User: What is the target, and where does the nanobody sit?

Reply: It is a PIN domain-containing protein from Alphaproteobacteria. The site is mostly helical, with hydrophobic side chains bordered by acidic ones. No binder here has been made or assayed; all structures and binding effects are predictions.

User: Here are the sequences, numbered sequentially rather than by an antibody scheme.

Target: MRCGVATSRPFFDTNVLVYLIASESARAQRSAAIMAAGGCVSVQVLNEFVSVTRRKQSLDWDAVEAWLDLFRSDLTVVPMTSETQARATAIARRRQINIYDATILAAAEQAGCDVVFTEDLQHGQVIGGLTIRNPFLDP

Starting nanobody: DVQLVESGGGLVQPGGSLRLSCAASESLANINVVAWYRQGPGEQRELVAVIDKRGHTWYADSVKGRFTISRDNAKNMVYLLMSNLRPEDTAVYYCNRFYKDPWGQGTQVTVSS

Predicted structure:
Amino acid sequence: MRCGVATSRPFFDTNVLVYLIASESARAQRSAAIMAAGGCVSVQVLNEFVSVTRRKQSLDWDAVEAWLDLFRSDLTVVPMTSETQARATAIARRRQINIYDATILAAAEQAGCDVVFTEDLQHGQVIGGLTIRNPFLDP
Amino acid sequence: DVQLVESGGGLVQPGGSLRLSCAASESLANINVVAWYRQGPGEQRELVAVIDKRGHTWYADSVKGRFTISRDNAKNMVYLLMSNLRPEDTAVYYCNRFYKDPWGQGTQVTVSS
């Protein structure tokens, strides 16, 4: 739990990371801005980053390694446990959302985050102690 | 706190080459990722190339095949070798860790006939 004057502890979904390498400057700048003070990702997010960027962005392994090194050094990587999975199942059932989105929420909860940056859930929604924000909506 | 200082910019004709230098004030071996960025007139700063401490590199599509990033930890230097320069490469170039304040003054590269 943070002090009342502390900065938030964000969790980043995969597309936030992928947009750093996208050709569109505005999304890349937005992703960089929200990551500037650090935050969290899960092992699942890193694996999804590899899958997406290798297949859809045609990154070679050298480029993928460079980005993974950055993420592991600048972000907190949340481990995935059987308790994380059990919590994800409970969230998926209660909220009627797919298991992969629920796993994002469970990992963020485990890491003590208060904000999840994603495009895949409704902006402004509060789920447990987590506020969902789509950082790519126009101000 | 590490300071990264850019140099090596200048005026060059299209098709020409320049090598930019980035001098680190502390041991570069303790800095995982260093990147080059550029900002053209009226534009936002954009990422150009990344290098990690193991030598893995990434390049923006607009410069791939023309620019080469490298690092020499013994000399505390990161370089950007720019070849086959085009007018659209005209910008102030910055080196930095990943989007960390503060930024250096940058080094101007101007490509014009």
């Amino acid at each position: 739990m943070r002090c009342g004057v502390a900065t938030s502890r964000p969790f980043f979904d995969t597309n936030v990371l992928v947009y750093l390498i996208a050709s569109e400057s505005a999304r890349a700048q937005r992703s960089a801005a929200i990551m500037a003070a650090g935050g969290c990702v899960s092992v699942q997010v890193l694996n999804e980053f590899v899958s997406v960027t290798r297949r859809k962005q045609s990154l070679d392994w050298d480029a993928v390694e460079a980005w993974l090194d950055l993420f592991r050094s600048d972000l907190t990587v949340v481990p995935m446990t059987s308790e994380t999975q059990a919590r994800a199942t409970a969230i998926a059932r209660r909220r009627q959302i797919n298991i992969y989105d629920a796993t994002i929420l469970a990992a963020a909860e485990q890491a003590g985050c208060d904000v999840v940056f994603t495009e895949d859930l409704q902006h402004g929604q509060v789920i447990g102690g987590l506020t969902i924000r789509n950082p790519f909506l126009d101000p | 706190d590490v300071q990264l200082v850019e140099s090596g910019g200048g005026l060059v004709q299209p098709g020409g080459s320049l090598r930019l230098s980035c001098a680190a004030s502390e041991s570069l071996a303790n800095i995982n990722v260093v990147a080059w960025y550029r900002q053209g007139p009226g534009e936002q700063r954009e990422l150009v190339a990344v290098i990690d401490k193991r030598g893995h590199t990434w390049y923006a599509d607009s410069v791939k095949g023309r620019f080469t990033i490298s690092r020499d930890n013994a000399k505390n230097m990161v370089y950007l070798l720019m070849s086959n320069l085009r007018p659209e490469d005209t910008a102030v170039y910055y080196c930095n860790r990943f989007y960390k304040d503060p930024w250096g003054q940058g080094t101007q590269v101007t490509v014009s006939s």

What does swapping binder valine 33 to threonine, in CDR1, do?

Reply: It is predicted to be neutral. Both side chains rest against target Leu70, and the added hydroxyl finds no partner. The start remains the baseline.

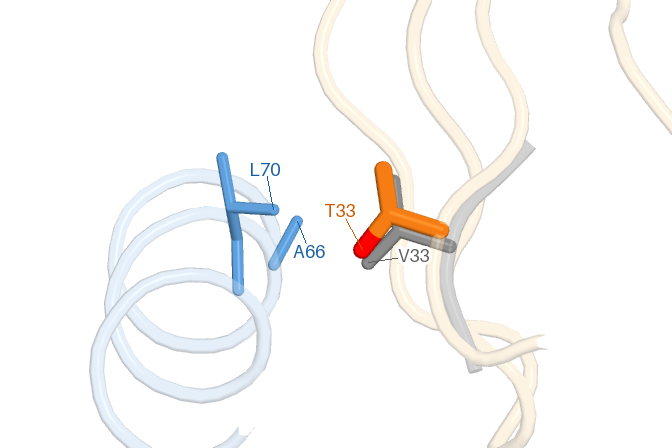
Valine 33 to threonine near target Ala66 and Leu70, with the old side chain gray, the new orange and the target's residues blue. The close-ups each come from a single predicted structure, whose polar contacts are dashed; the discussion ignores those that don't recur across predictions.

User: What about aspartate 52 to leucine in CDR2, with phenylalanine 98 to tryptophan in CDR3?

Reply: Predicted binding is weaker. Leu52 trades target Asp69 for Trp67, while Trp98 trades Trp67 for Ala32. The nanobody shifts and its framework contacts rearrange, so neither swap can be blamed alone.

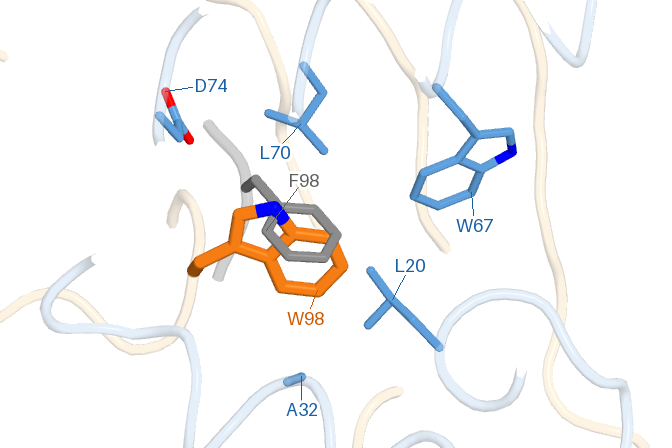
Phenylalanine 98 to tryptophan, with target Leu20, Ala32, Trp67 and Leu70.

User: And arginine 54 to histidine, in CDR2?

Reply: The score is essentially unchanged, so Arg54 stays. Histidine gives up salt bridges to target Glu65 and Asp69 and only grazes Asp69. Relief of repulsion from target Arg72 may offset that loss.

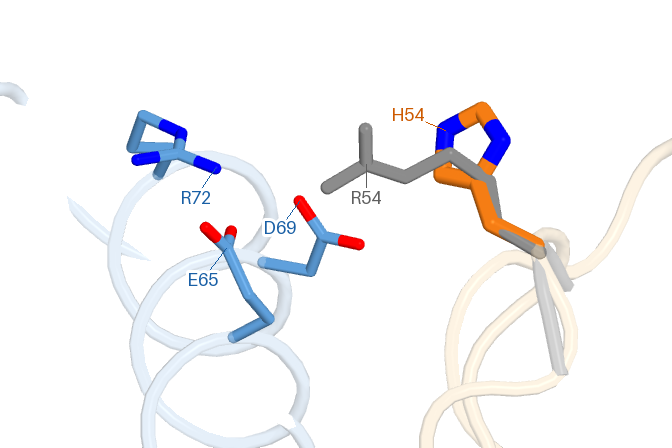
Arginine 54 to histidine, with target Glu65, Asp69 and Arg72.

User: How does aspartate 52 to serine fare?

Reply: The modelled interaction gets stronger, making this the baseline. Asp52 holds a negative charge beside target Asp69, whereas serine hydrogen-bonds to it. Turning repulsion into a bond probably explains the gain. Binder His56 also gains a hydrogen bond to target Asp62.

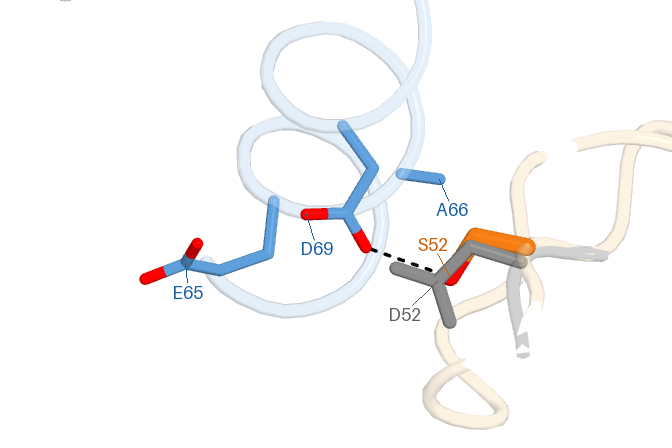
Aspartate 52 to serine, with target Glu65, Ala66 and Asp69.

User: What about threonine 57 to proline in CDR2, with phenylalanine 98 to tryptophan?

Reply: This variant is inferior by the score. Proline, lacking both a hydroxyl and a backbone NH, loses threonine's hydrogen bonds to target Asp62, though the backbone link to Ala63 survives. Trp98 adds contact with target Ala32, but either swap could be costly.

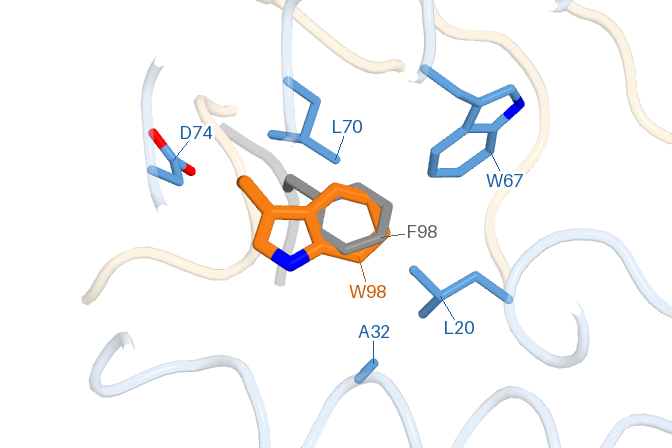
Phenylalanine 98 to tryptophan, with target Leu20, Ala32, Trp67 and Leu70.

User: And histidine 56 to tyrosine in CDR2, with phenylalanine 98 to isoleucine?

Reply: Predicted binding is far weaker. Tyr56 abandons target Asp62 and Glu65 and hydrogen-bonds to Trp67, which binder Leu47 no longer touches. Ile98 keeps phenylalanine's partners, so position 56 is the likelier cause.

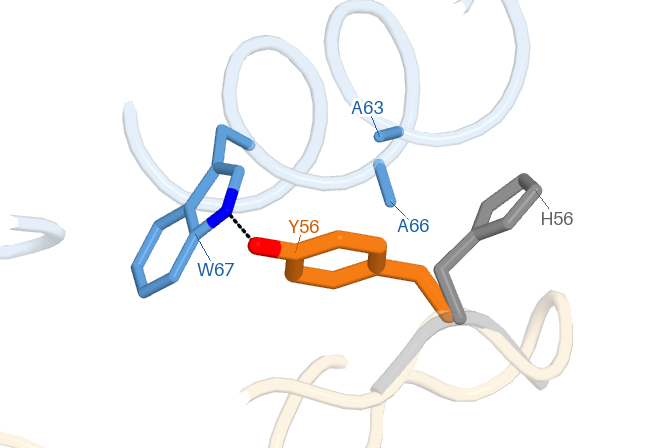
Histidine 56 to tyrosine, with the old binder overlaid on the new pose, near target Ala63, Ala66 and Trp67.

User: What does glycine 55 to leucine in CDR2 do, with phenylalanine 98 to valine?

Reply: The pair is predicted to be beneficial and becomes the baseline. Leu55 has no lasting target contact, and Val98 keeps only Leu70, releasing Leu20 and Trp67. Binder Tyr99 now reaches Leu20, perhaps using the freed space, although neither swap is isolated.

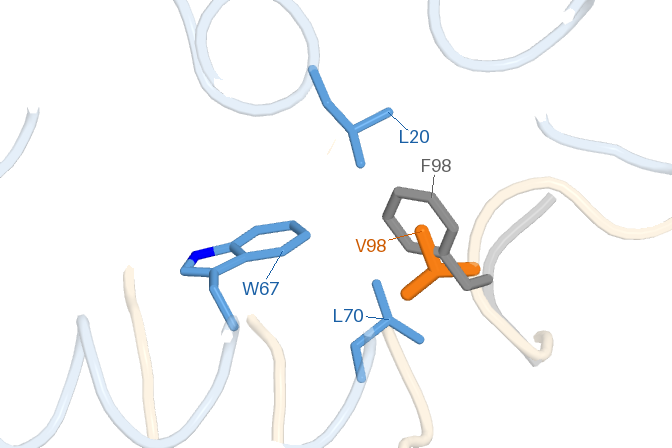
Phenylalanine 98 to valine, with target Leu20, Trp67 and Leu70.

User: How about arginine 54 to aspartate with tryptophan 58 to serine, both in CDR2?

Reply: The modelled interaction gets weaker. Asp54 replaces the salt bridges with a like charge beside target Asp69. Ser58 hydrogen-bonds to target Trp67 but loses tryptophan's packing against it and Leu59. Both changes plausibly hurt.

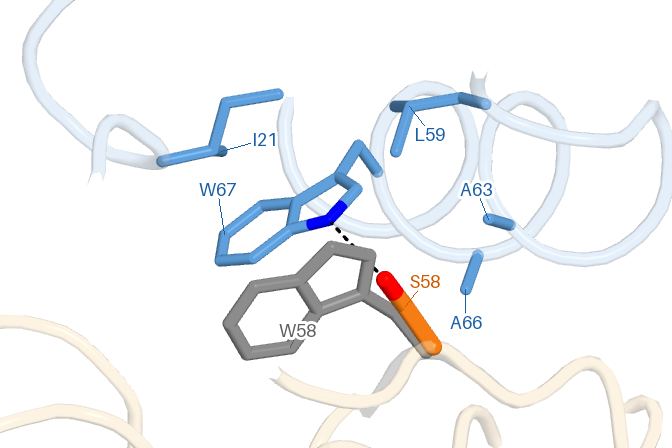
Tryptophan 58 to serine, with target Leu59, Ala63 and Trp67.

User: In CDR3, what about tyrosine 99 to asparagine with lysine 100 to arginine?

Reply: These are predicted to be deleterious. Tyr99 lies across target Leu20, Ala32, Met35, Ala36 and Leu70 and hydrogen-bonds to Asp74; asparagine retains only Ala32. Arg100 exchanges a hydrogen bond to the target's Ala36 backbone for a salt bridge with Asp74, apparently too little compensation.

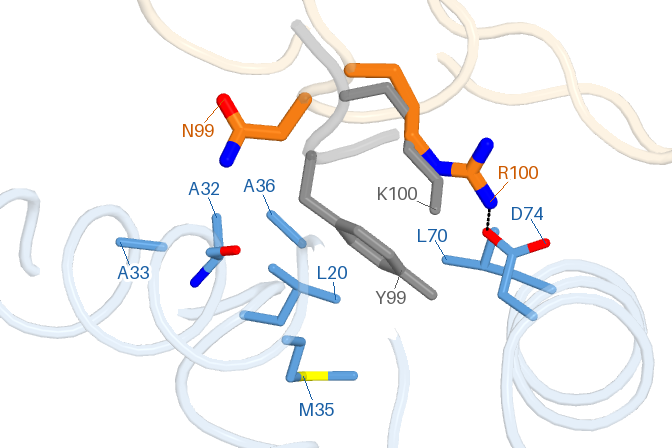
Tyrosine 99 to asparagine and lysine 100 to arginine, with target Leu20, Ala32, Ala36 and Asp74.

User: And tyrosine 99 to aspartate, again with lysine 100 to arginine?

Reply: Predicted binding is again weaker than the baseline's. Asp99 touches only target Ala32, and Arg100 pairs with Asp74. A short polar group seems a poor substitute for the ring on this hydrophobic surface.

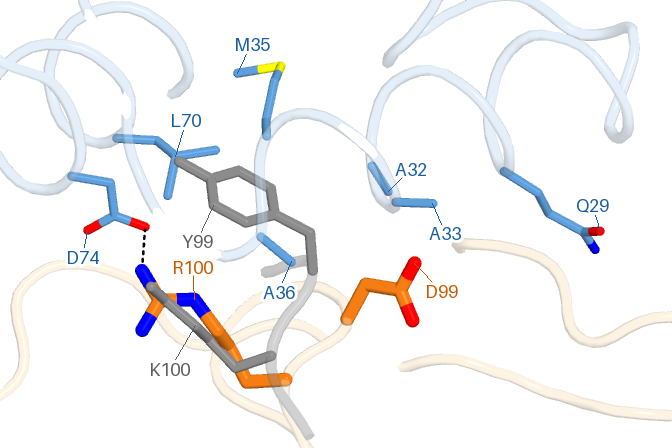
Tyrosine 99 to aspartate and lysine 100 to arginine, with target Ala32, Met35, Ala36 and Asp74.

User: What about tryptophan 58 to tyrosine with valine 98 to phenylalanine?

Reply: By the score, this is inferior. Tyr58 keeps tryptophan's partners and adds target Ile21. Phe98 regains target Leu20 and Trp67, but binder Tyr99 loses Leu20 and Met35, suggesting that neighboring rings compete for space.

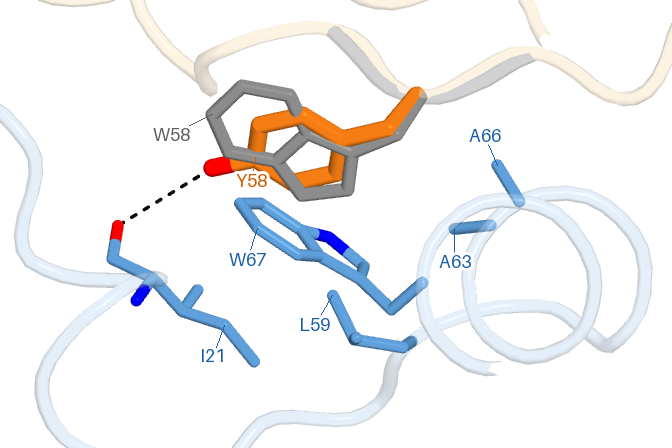
Tryptophan 58 to tyrosine, with target Ile21, Leu59, Ala63 and Trp67.

User: And valine 98 to leucine with tyrosine 99 to valine?

Reply: The modelled interaction gets much weaker. Leu98 adds target Trp67, but Val99 holds only Ala32 and Ala36, losing the other packing and the Asp74 hydrogen bond. Hydrophobicity without reach seems insufficient at 99.

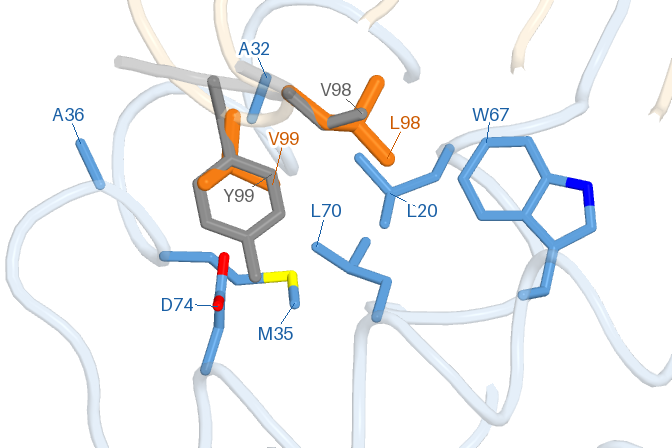
Valine 98 to leucine and tyrosine 99 to valine, with target Ala32, Ala36, Trp67 and Leu70.

User: How does asparagine 32 to proline in CDR1 fare, with arginine 54 to isoleucine?

Reply: The pair is predicted to be strongly deleterious. Pro32 loses hydrogen bonds to target Ser73 and the Asp69 backbone, while Ile54 merely leans on Asp69. Since histidine at 54 sheds the same salt bridges harmlessly, the proline is suspect, though isoleucine may contribute.

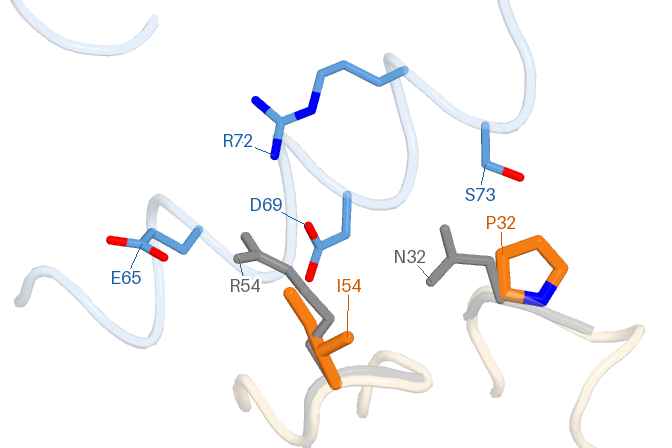
Asparagine 32 to proline and arginine 54 to isoleucine, with target Glu65, Asp69 and Ser73.

User: What about valine 50 to isoleucine with lysine 53 to asparagine, in CDR2?

Reply: Predicted binding is stronger, and both swaps join the baseline. Ile50 keeps target Trp67 and extends to Ala66, plausibly filling the space better. Neither residue at 53 contacts the target consistently, so its share is unclear.

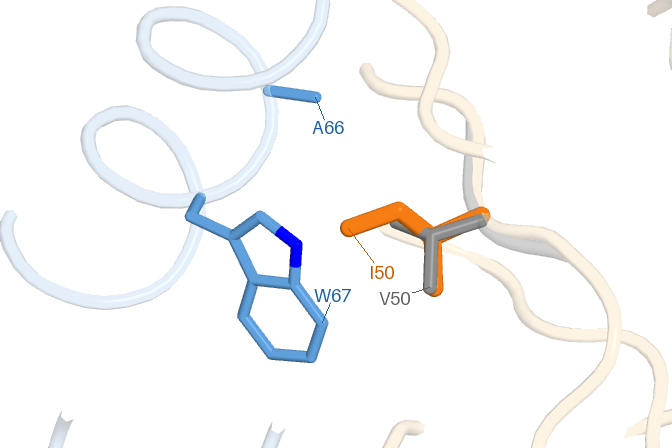
Valine 50 to isoleucine, with target Ala66 and Trp67.

User: And valine 98 to serine with tyrosine 99 to histidine?

Reply: This variant is far inferior by the score. Ser98 leaves target Leu70 to hydrogen-bond with Asp74. His99 only brushes the surface, losing tyrosine's packing and its current hydrogen bond to the target's Leu20 backbone. The hydrophobic patch probably ends up poorly covered.

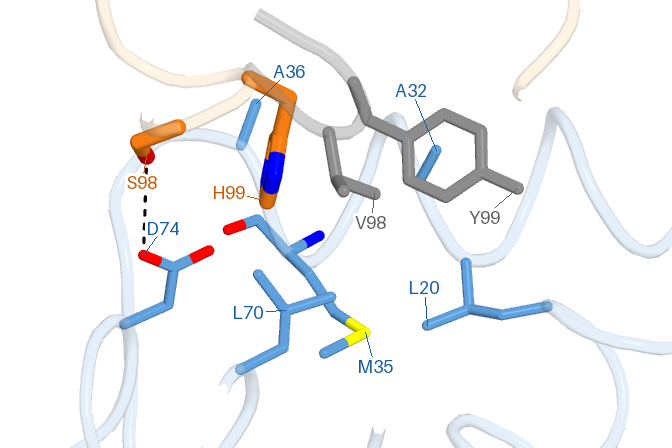
Valine 98 to serine and tyrosine 99 to histidine, with target Leu20, Ala32, Leu70 and Asp74.

User: What does histidine 56 to glycine do, with tryptophan 58 to phenylalanine?

Reply: Predicted binding is much weaker. In the baseline, His56 bonds to target Asp62 and Trp58 covers Ile21, Leu59, Ala63 and Trp67. The variant's placement is too uncertain for new contacts to explain the drop.

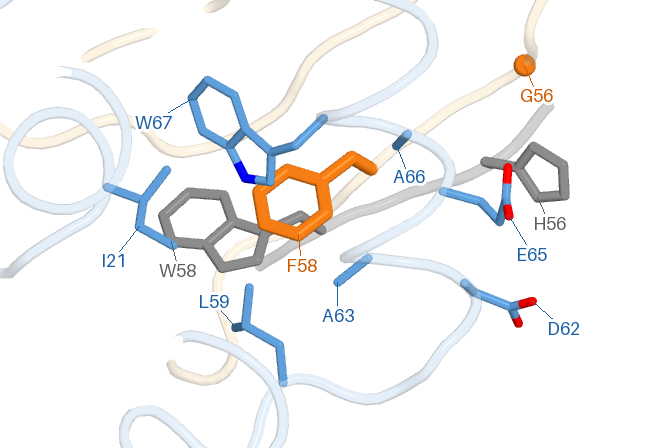
Histidine 56 to glycine and tryptophan 58 to phenylalanine, with target Leu59, Asp62, Ala63 and Trp67.

User: How about isoleucine 50 to glutamine?

Reply: That is predicted to be deleterious. Glutamine still touches target Trp67 but exchanges packing on Ala66 for a hydrogen bond to its backbone. Burying a polar amide here probably costs more than the bond returns.

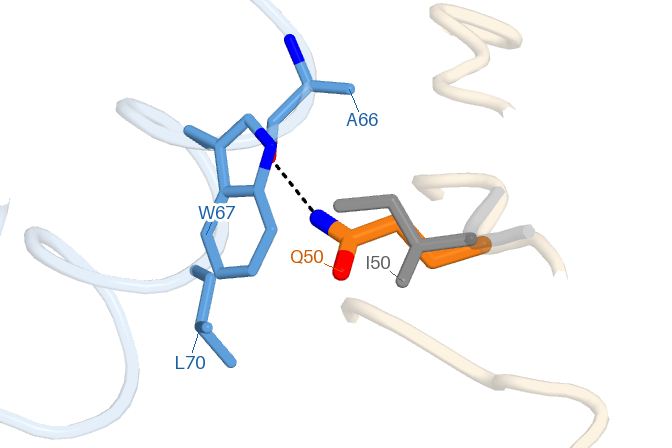
Isoleucine 50 to glutamine, with target Ala66, Trp67 and Leu70.

User: And leucine 55 to lysine with histidine 56 to threonine?

Reply: The modelled interaction gets weaker. Lys55, like leucine, hardly meets target Asp62. Thr56 hydrogen-bonds to target Asp69 but lets go of Asp62, which may be the more useful partner.

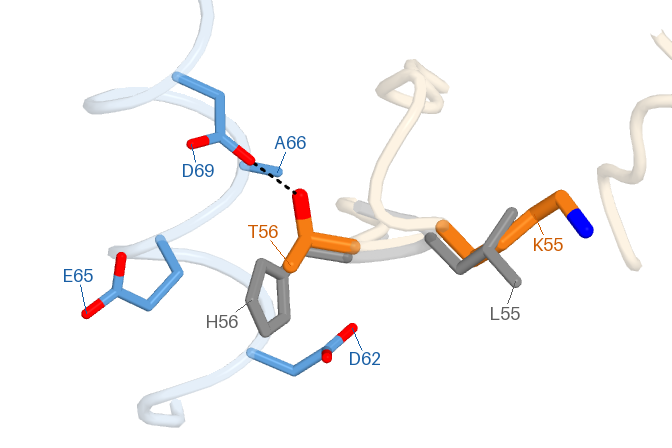
Leucine 55 to lysine and histidine 56 to threonine, with target Asp62, Glu65 and Asp69.

User: Which design comes out best?

Reply: The one carrying Ile50, Ser52, Asn53, Leu55 and Val98. It is far superior to the start by the score, with a confidently modelled interface.

Final nanobody: DVQLVESGGGLVQPGGSLRLSCAASESLANINVVAWYRQGPGEQRELVAIISNRLHTWYADSVKGRFTISRDNAKNMVYLLMSNLRPEDTAVYYCNRVYKDPWGQGTQVTVSS

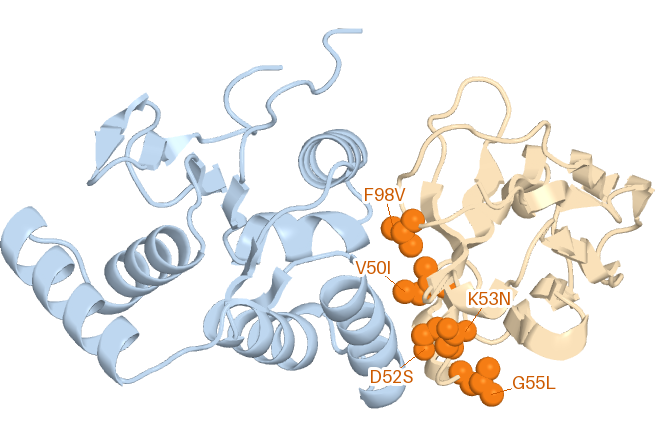
The final complex, with the target pale blue, the binder pale orange and side chains that differ from the start as orange spheres.

User: What does this target want from a binder?

Reply: The predictions favor hydrophobic cover bordered by hydrogen bonds. Binder Ile50 and Trp58 pack around target Trp67, while a compact Val98 meets Leu70 and seems to leave room for Tyr99 on Leu20 and Ala32. At the border, they favor a small hydroxyl at binder 52 for target Asp69, His56 and Thr57 for Asp62, and Asn32 for Ser73 and the Asp69 backbone. Binder positions 33 and 54 tolerate threonine and histidine, respectively.

They disfavor negative charge beside target Asp69 and a polar amide at binder 50. Variants that shrink Tyr99, replace His56 or Trp58, or put proline at 32 or 57 also lose predicted binding, though that evidence comes from paired swaps.